The starting design is a nanobody with no reliably modelled position on its target, a bacterial phosphatidylinositol kinase (possibly just one domain of it). All structures and binding effects here come from computation rather than measurement.

Target: MNRRGKVYYQEALAGHVGQREDGGYVFAYRPEYLAQPAARAVSLTLPLRPEAYESPVLFPFFSGLLAEGNLKELQCRLHRIDPDDDFTRLLKTTRHDVIGAVTVEEEAA

Starting nanobody: QVQLQESGGGLVQAGGSLRLSCAASGSVSSSDTMGWYRQAPGKQREFVAISYGGTTIYAGSVKGRFTISRDNAKNTVYLQMNSLEPEDTAVYYCNVQIDLINYWGQGTQVTVSA

Predicted structure:
Amino acid sequence: MNRRGKVYYQEALAGHVGQREDGGYVFAYRPEYLAQPAARAVSLTLPLRPEAYESPVLFPFFSGLLAEGNLKELQCRLHRIDPDDDFTRLLKTTRHDVIGAVTVEEEAA
Amino acid sequence: QVQLQESGGGLVQAGGSLRLSCAASGSVSSSDTMGWYRQAPGKQREFVAISYGGTTIYAGSVKGRFTISRDNAKNTVYLQMNSLEPEDTAVYYCNVQIDLINYWGQGTQVTVSA
Repeated sequence: MNRRGKVYYQEALAGHVGQREDGGYVFAYRPEYLAQPAARAVSLTLPLRPEAYESPVLFPFFSGLLAEGNLKELQCRLHRIDPDDDFTRLLKTTRHDVIGAVTVEEEAA
Repeated sequence: QVQLQESGGGLVQAGGSLRLSCAASGSVSSSDTMGWYRQAPGKQREFVAISYGGTTIYAGSVKGRFTISRDNAKNTVYLQMNSLEPEDTAVYYCNVQIDLINYWGQGTQVTVSA
């Protein structure tokens, strides 16, 4: 696994998103989150289940968390991020100032 | 990398019992998730039970009837299925999740007759 992010639903750690060495992406809910009666899916496109999701491209829900236009340019400049590197943007720029209940925080190596 | 071998499926009458086994070859830690899923014809694969770090989680439809257990020394997970109902008929798949990656077995058929 190349890099990982912690995915929060409100204040709860819901799961992890990661990029494989081959460039593909994975997302899995944390078992402890799934055990909570009030657990909610982070997206209608990612229903609650214990097995991981796999995709050759960044899951559209997570892409949708990324800023556009002038804010995208500012964030990429301030964080020294390649604007075409959506996964680094996800890890570095979606901890706050995200509309909705879901945030992503880069997991330390 | 990880290869999974299920066994123990078969035909059983309603109310009966079966025990499934799944042996994993390769490196599996006690903190990796091992579990069972099932797929009935024309339906999506659904969660049955998982074992993770000593914690067990069951689908609501099998609670109290099925018991997952794990022998970490043998890298083997078991599913004891009691009070079987015709609705439990499916192909049962072993799953191991390591570093967010799913590994699946080939599946074993369980058929519960009325």

Numbering is sequential along each chain, not by an antibody scheme. Mutations are always in the nanobody, and each round modifies, and is compared with, the reference: the best design so far.

Problem: Round 1 mutates aspartate 99 and isoleucine 101, both in CDR3, to asparagine. Neither has defined contacts. Does this weaken binding?

Solution: Yes, in the prediction. The variant also lacks a dependable pose, so contacts cannot explain the decline.

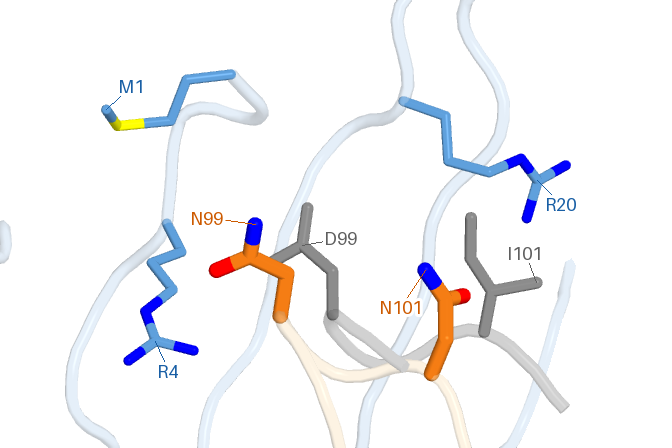
Aspartate 99 and isoleucine 101 to asparagine near target Met1, Arg4 and Arg20, with old side chains gray, new ones orange and the target blue. The close-ups each come from a single predicted structure, whose polar contacts are dashed; the text follows the consensus of the predictions, so the two can differ.

Problem: Round 2 mutates tyrosine 52 to histidine in CDR2, and glutamine 97 to arginine and asparagine 102 to histidine in CDR3, all without established contacts. True or false: this favors binding.

Solution: True. Predicted binding improves greatly, a clear pose emerges, and this becomes the reference. His52 packs against the target's helical Pro31 and Glu32, hydrogen-bonding to the latter. Arg97 hydrogen-bonds to the backbone of target Tyr29 and Pro50. His102 rests on target loop residues Glu51 and Ala52, bonding to the Ala52 backbone. These polar contacts plausibly fix the orientation, though no single mutation can be credited.

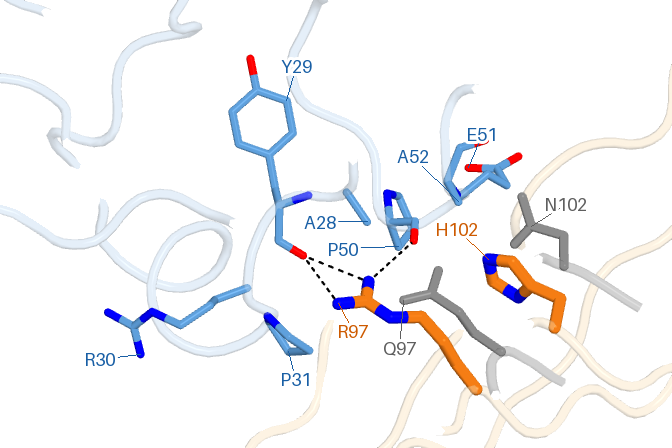
Glutamine 97 to arginine and asparagine 102 to histidine, near target Tyr29, Pro50, Glu51 and Ala52.

Problem: Round 3 mutates isoleucine 50 to tryptophan, isoleucine 57 to phenylalanine and arginine 97 to isoleucine. In CDR2, Ile50 touches target Pro50 and Ile57 touches target Leu34 and Ala35; Arg97 holds the target backbone. Is the change neutral?

Solution: No, it is predicted to be very detrimental, leaving no trustworthy pose. Isoleucine's side chain cannot hydrogen-bond, and the aromatic rings may crowd the interface.

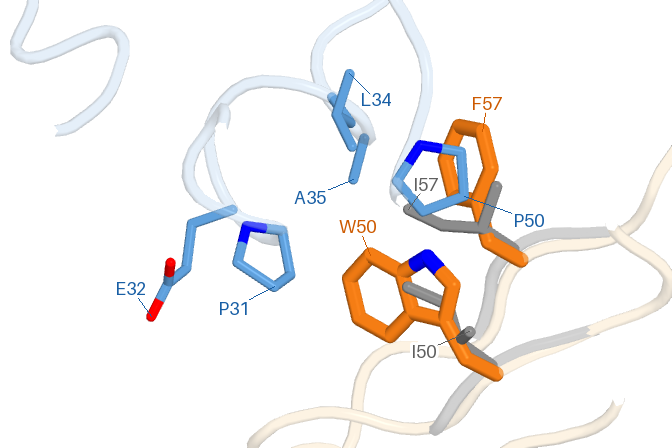
Isoleucine 57 to phenylalanine and isoleucine 50 to tryptophan, overlaid on the reference pose near target Leu34, Ala35 and Pro50.

Problem: Round 4 mutates threonine 33 to asparagine, isoleucine 57 to leucine and arginine 97 to lysine. Thr33, in CDR1, grazes target Pro31, while the others contact the target's helix and backbone, respectively. Does complementarity improve?

Solution: No, modelled binding worsens sharply and the placement becomes uncertain. Lysine keeps the charge but may not reproduce the bonds of arginine's broad guanidinium group.

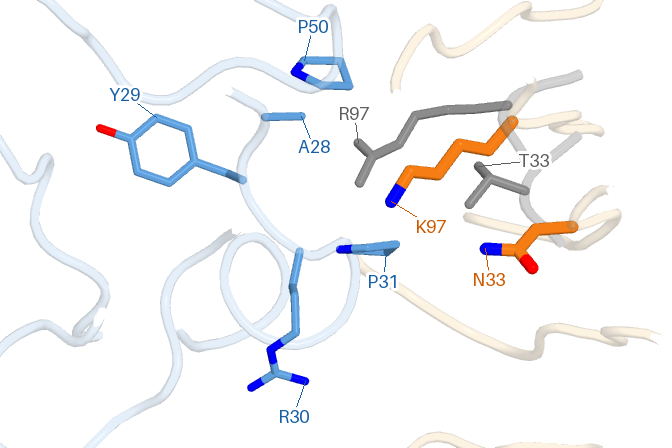
Arginine 97 to lysine and threonine 33 to asparagine, near target Tyr29, Pro31 and Pro50.

Problem: Round 5 mutates isoleucine 57 to arginine, aspartate 99 to glycine and leucine 100 to phenylalanine. Ile57 meets the target helix, Asp99 forms a salt bridge with target Arg4, and Leu100, in CDR3, packs against target Met1, His16, Val26 and Ala28. Gain, loss or no change?

Solution: A large predicted loss, with no settled pose. Glycine cannot pair with Arg4, and the larger side chains may fit these mostly nonpolar patches poorly.

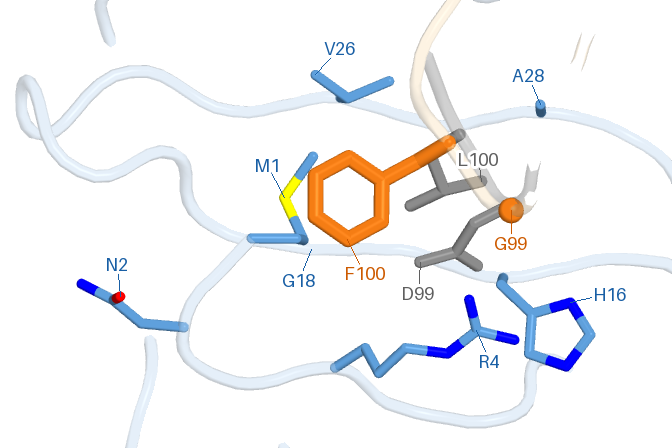
Leucine 100 to phenylalanine and aspartate 99 to glycine, overlaid on the reference pose near target Arg4, His16 and Val26.

Problem: Round 6 mutates isoleucine 57, which touches target Leu34 and Ala35, to valine, and aspartate 99, paired with target Arg4, to glutamate. Does this weaken binding?

Solution: Yes, computed binding falls, although the pose survives. Both new residues keep the old partners, and nanobody Ile50 adds contact with target Pro31. The contacts do not explain the drop.

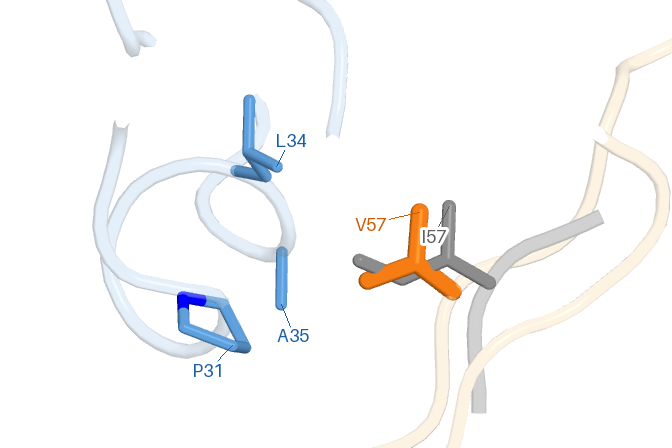
Isoleucine 57 to valine, near target Pro31, Leu34 and Ala35.

Problem: Round 7 mutates threonine 33, lightly touching target Pro31, to proline, and arginine 97, bonded to target Tyr29 and Pro50, to glutamine. True or false: this favors binding.

Solution: False; it is expected to disfavor binding strongly, and the pose is lost. Glutamine may be too short for those bonds, and proline could distort CDR1.

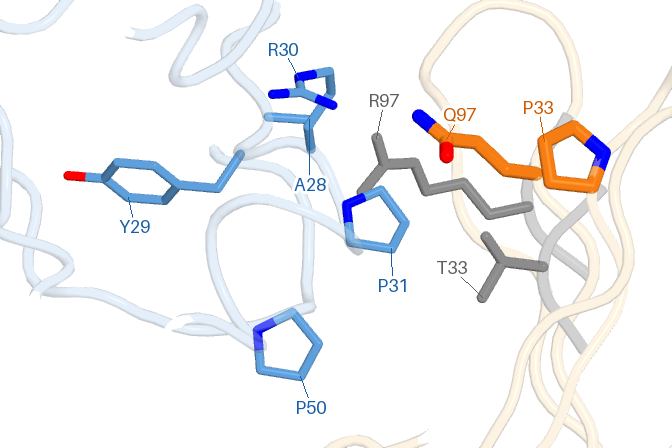
Arginine 97 to glutamine and threonine 33 to proline, near target Tyr29, Pro31 and Pro50.

Problem: Round 8 mutates threonine 33 to proline, aspartate 99 to asparagine and leucine 100 to tryptophan. The old residues meet target Pro31, Arg4 and the patch around Val26, respectively. Is this neutral?

Solution: No, predicted binding suffers badly, with no reliable placement. Proline's rigidity or tryptophan's bulk could be responsible.

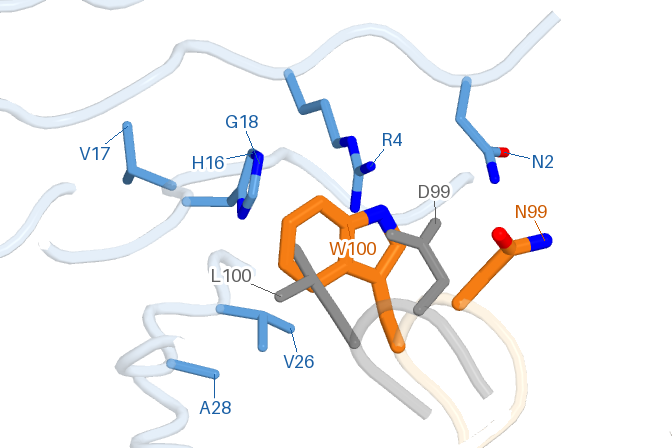
Leucine 100 to tryptophan and aspartate 99 to asparagine, near target Arg4, His16 and Val26.

Problem: Round 9 mutates isoleucine 57 to leucine, arginine 97 to alanine and leucine 100 to arginine. The old residues engage the target's helix, backbone and Val26 patch, respectively. Does complementarity improve?

Solution: No, modelled binding is far worse and the pose unresolved. Ala97 cannot supply the hydrogen bonds, and Arg100 probably suits a largely hydrophobic surface poorly.

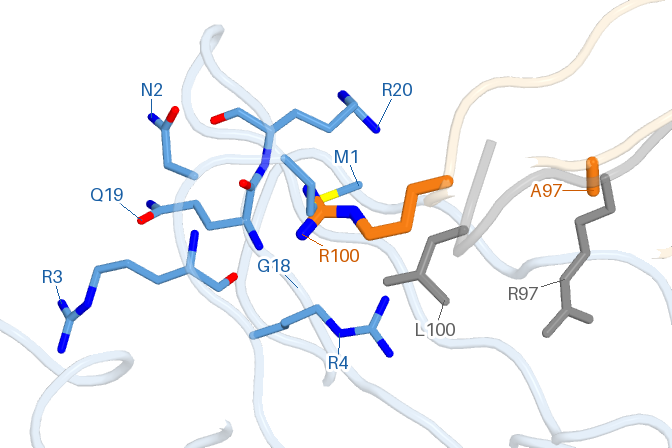
Leucine 100 to arginine and arginine 97 to alanine, overlaid on the reference pose near target Met1, Arg4 and Arg20.

Problem: Round 10 mutates isoleucine 57 to tyrosine, leucine 100 to phenylalanine and histidine 102 to tyrosine. These positions contact the target's helix, Val26 patch and Glu51–Ala52 loop, respectively. Gain, loss or no change?

Solution: A steep computed loss, without a credible pose. Even with Arg97 retained, the interface may lack room for these larger rings.

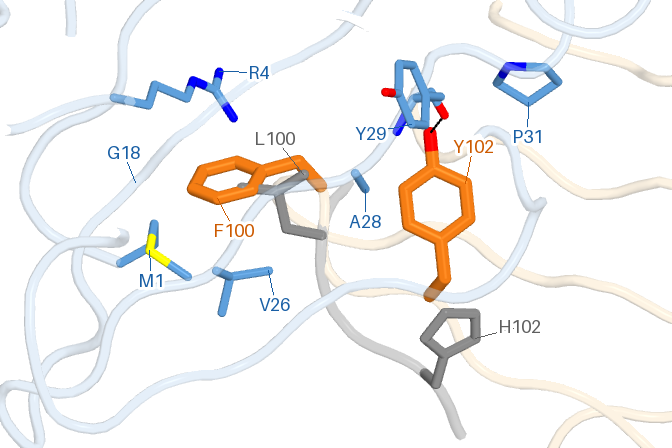
Leucine 100 to phenylalanine and histidine 102 to tyrosine, near target Val26, Ala28 and Tyr29.

Problem: Round 11 mutates the same contacting residues: isoleucine 57 to tryptophan, leucine 100 to tyrosine and histidine 102 to serine. Does this weaken binding?

Solution: Yes, severely in the prediction, and no firm pose remains. The rings may again be too bulky, while serine may not reach the target's Ala52 backbone.

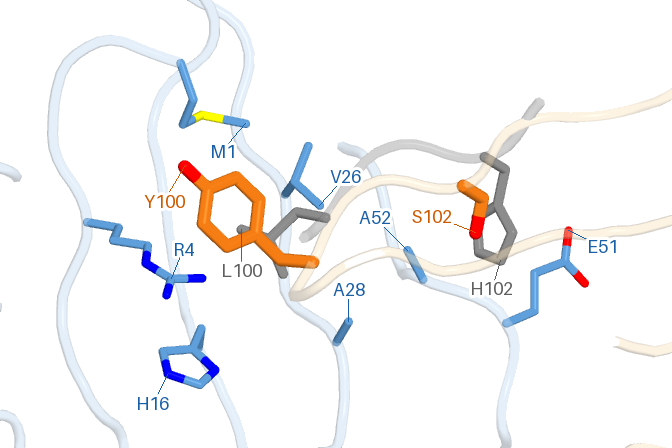
Leucine 100 to tyrosine and histidine 102 to serine, near target His16, Val26, Glu51 and Ala52.

Problem: Round 12 mutates histidine 52, bonded to target Glu32, to valine, and arginine 97, bonded to the target backbone, to glutamine. True or false: this favors binding.

Solution: False; predicted binding drops steeply and the placement is unclear. Losing hydrogen bonds at both sites is a likely cause.

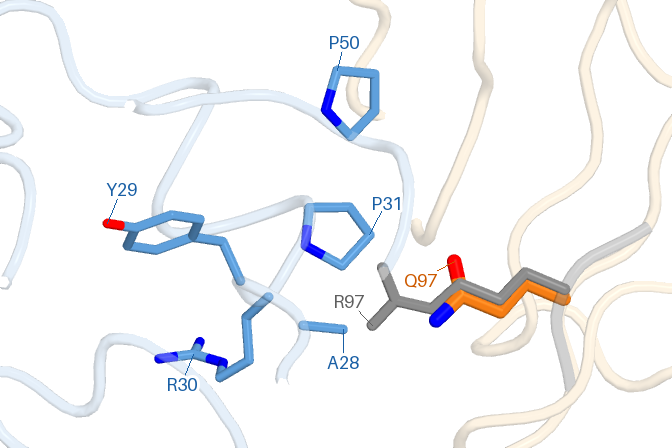
Arginine 97 to glutamine, near target Tyr29 and Pro50.

Problem: Round 13 mutates threonine 33 to arginine, isoleucine 50 to methionine and isoleucine 57 to valine. The old residues touch target Pro31, Pro50 and Leu34–Ala35, respectively. Is this neutral?

Solution: No, it is modelled as highly detrimental, with no dependable pose. Val57 allowed a pose in round 6, so suspicion falls on the longer side chains facing the target's prolines.

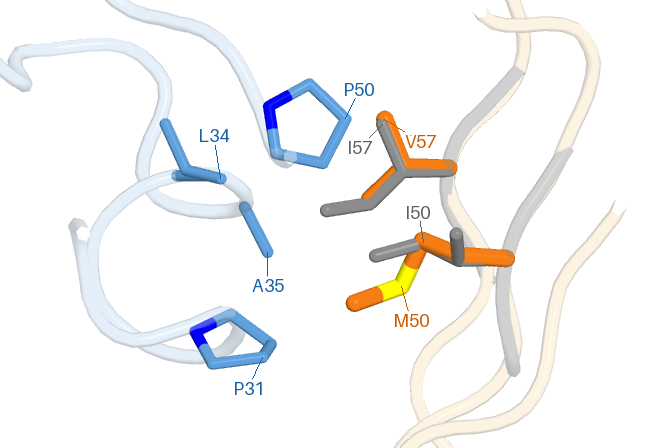
Isoleucine 57 to valine and isoleucine 50 to methionine, overlaid on the reference pose near target Pro31, Ala35 and Pro50.

Problem: Round 14 mutates serine 31 to aspartate in CDR1 and glycine 54 to glutamate in CDR2. Neither consistently touches the target. Does complementarity improve?

Solution: Yes, predicted binding improves, and this becomes the reference. The new residues make no lasting contact either. Elsewhere, nanobody Ile50 gains packing with target Pro31, and nanobody Thr55 with Pro31 and Glu32. His52 loses its packing against target Glu32 but keeps the hydrogen bond, and Leu100 leaves target Ala28. The benefit may be indirect, through loop shape or overall charge.

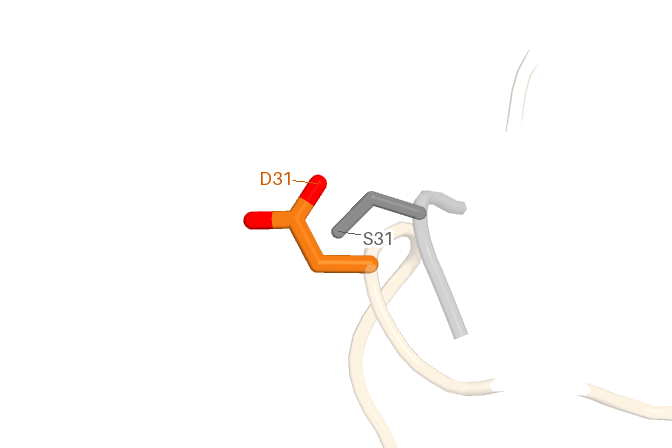
Serine 31 to aspartate, with no target residue close enough to draw.

Problem: Round 15 mutates serine 29 to threonine, isoleucine 57 to valine and aspartate 99 to asparagine. Ser29, in CDR1, has no stable contact; Ile57 now touches target Pro31, Leu34 and Ala35; Asp99 touches target Met1 and salt-bridges to Arg4. Gain, loss or no change?

Solution: A predicted gain, making this the reference. Thr29 still has no stable contact, Val57 keeps only Ala35, and Asn99 touches Met1 and hydrogen-bonds to Arg4. Nanobody Thr33 now packs against target Pro31. The salt bridge appears dispensable, but Val57 and Asn99 also occur in poorer variants, so the source of the gain is unclear.

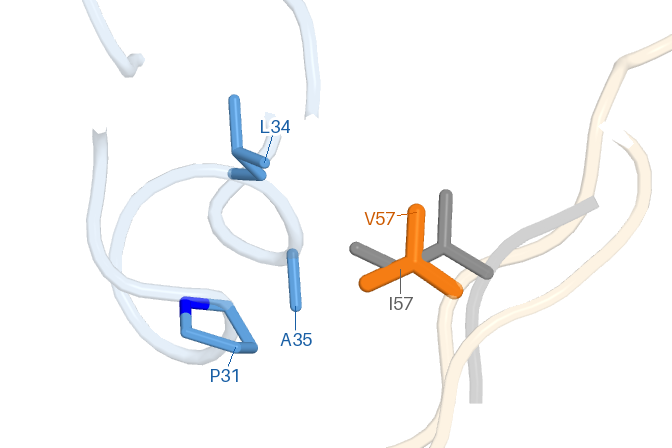
Isoleucine 57 to valine, near target Pro31, Leu34 and Ala35.

Problem: Round 16 mutates histidine 52 to arginine, threonine 56 to phenylalanine and arginine 97 to tryptophan. His52 contacts target Pro31 and Glu32; Thr56, in CDR2, brushes target Ala35; Arg97 keeps its backbone bonds and touches target Ala28. Does this weaken binding?

Solution: Yes, computed binding falls sharply and the pose is lost. Tryptophan probably cannot replace arginine's bonds, and the other enlargements may crowd the helix.

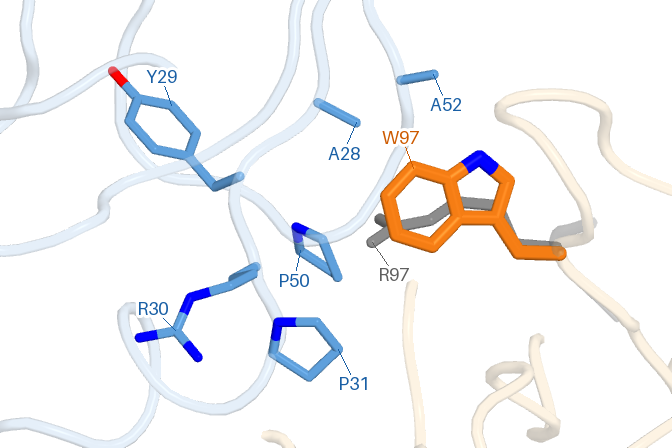
Arginine 97 to tryptophan, near target Ala28, Tyr29 and Pro50.

The best design overall comes from round 15 and carries the mutations of rounds 2, 14 and 15. It has a confidently modelled interface and far better predicted binding than the start.

Final nanobody: QVQLQESGGGLVQAGGSLRLSCAASGSVTSDDTMGWYRQAPGKQREFVAISHGETTVYAGSVKGRFTISRDNAKNTVYLQMNSLEPEDTAVYYCNVRINLIHYWGQGTQVTVSA

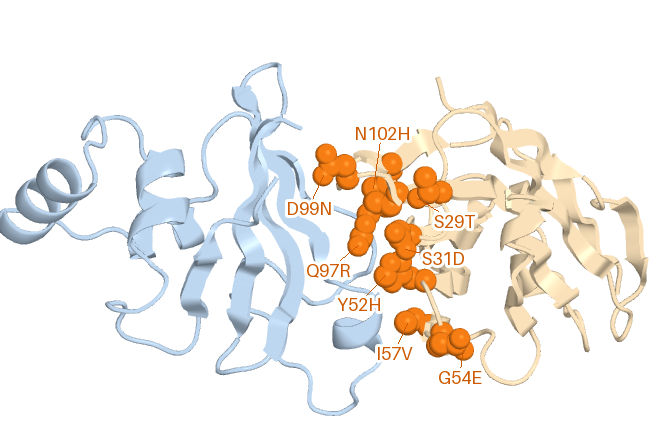
The final complex, with the target pale blue, the nanobody pale orange and side chains that differ from the start as orange spheres.

The predictions favor well-placed hydrogen-bond donors on the binder: Arg97 for the backbone of target Tyr29 and Pro50, His52 for target Glu32, and His102 for the backbone of target Ala52. Opposite target Arg4, a short polar residue at 99 serves, and it need not be charged.

Around these, the models favor modestly sized side chains. Leu100 covers target Met1, His16, Val17 and Val26, and Ile101 meets target Met1 and Arg20. Thr33, Ile50 and Thr55 gather around target Pro31, with Val57 on target Ala35. In the framework, Tyr37 and Phe47 rest on target Glu51 and Pro50, respectively.

The predictions argue against replacing Arg97, even with lysine, against aromatics or arginine at 57 and 100, and against longer side chains at 33 and 50 or proline at 33. Every round combines mutations, so these preferences remain inferences.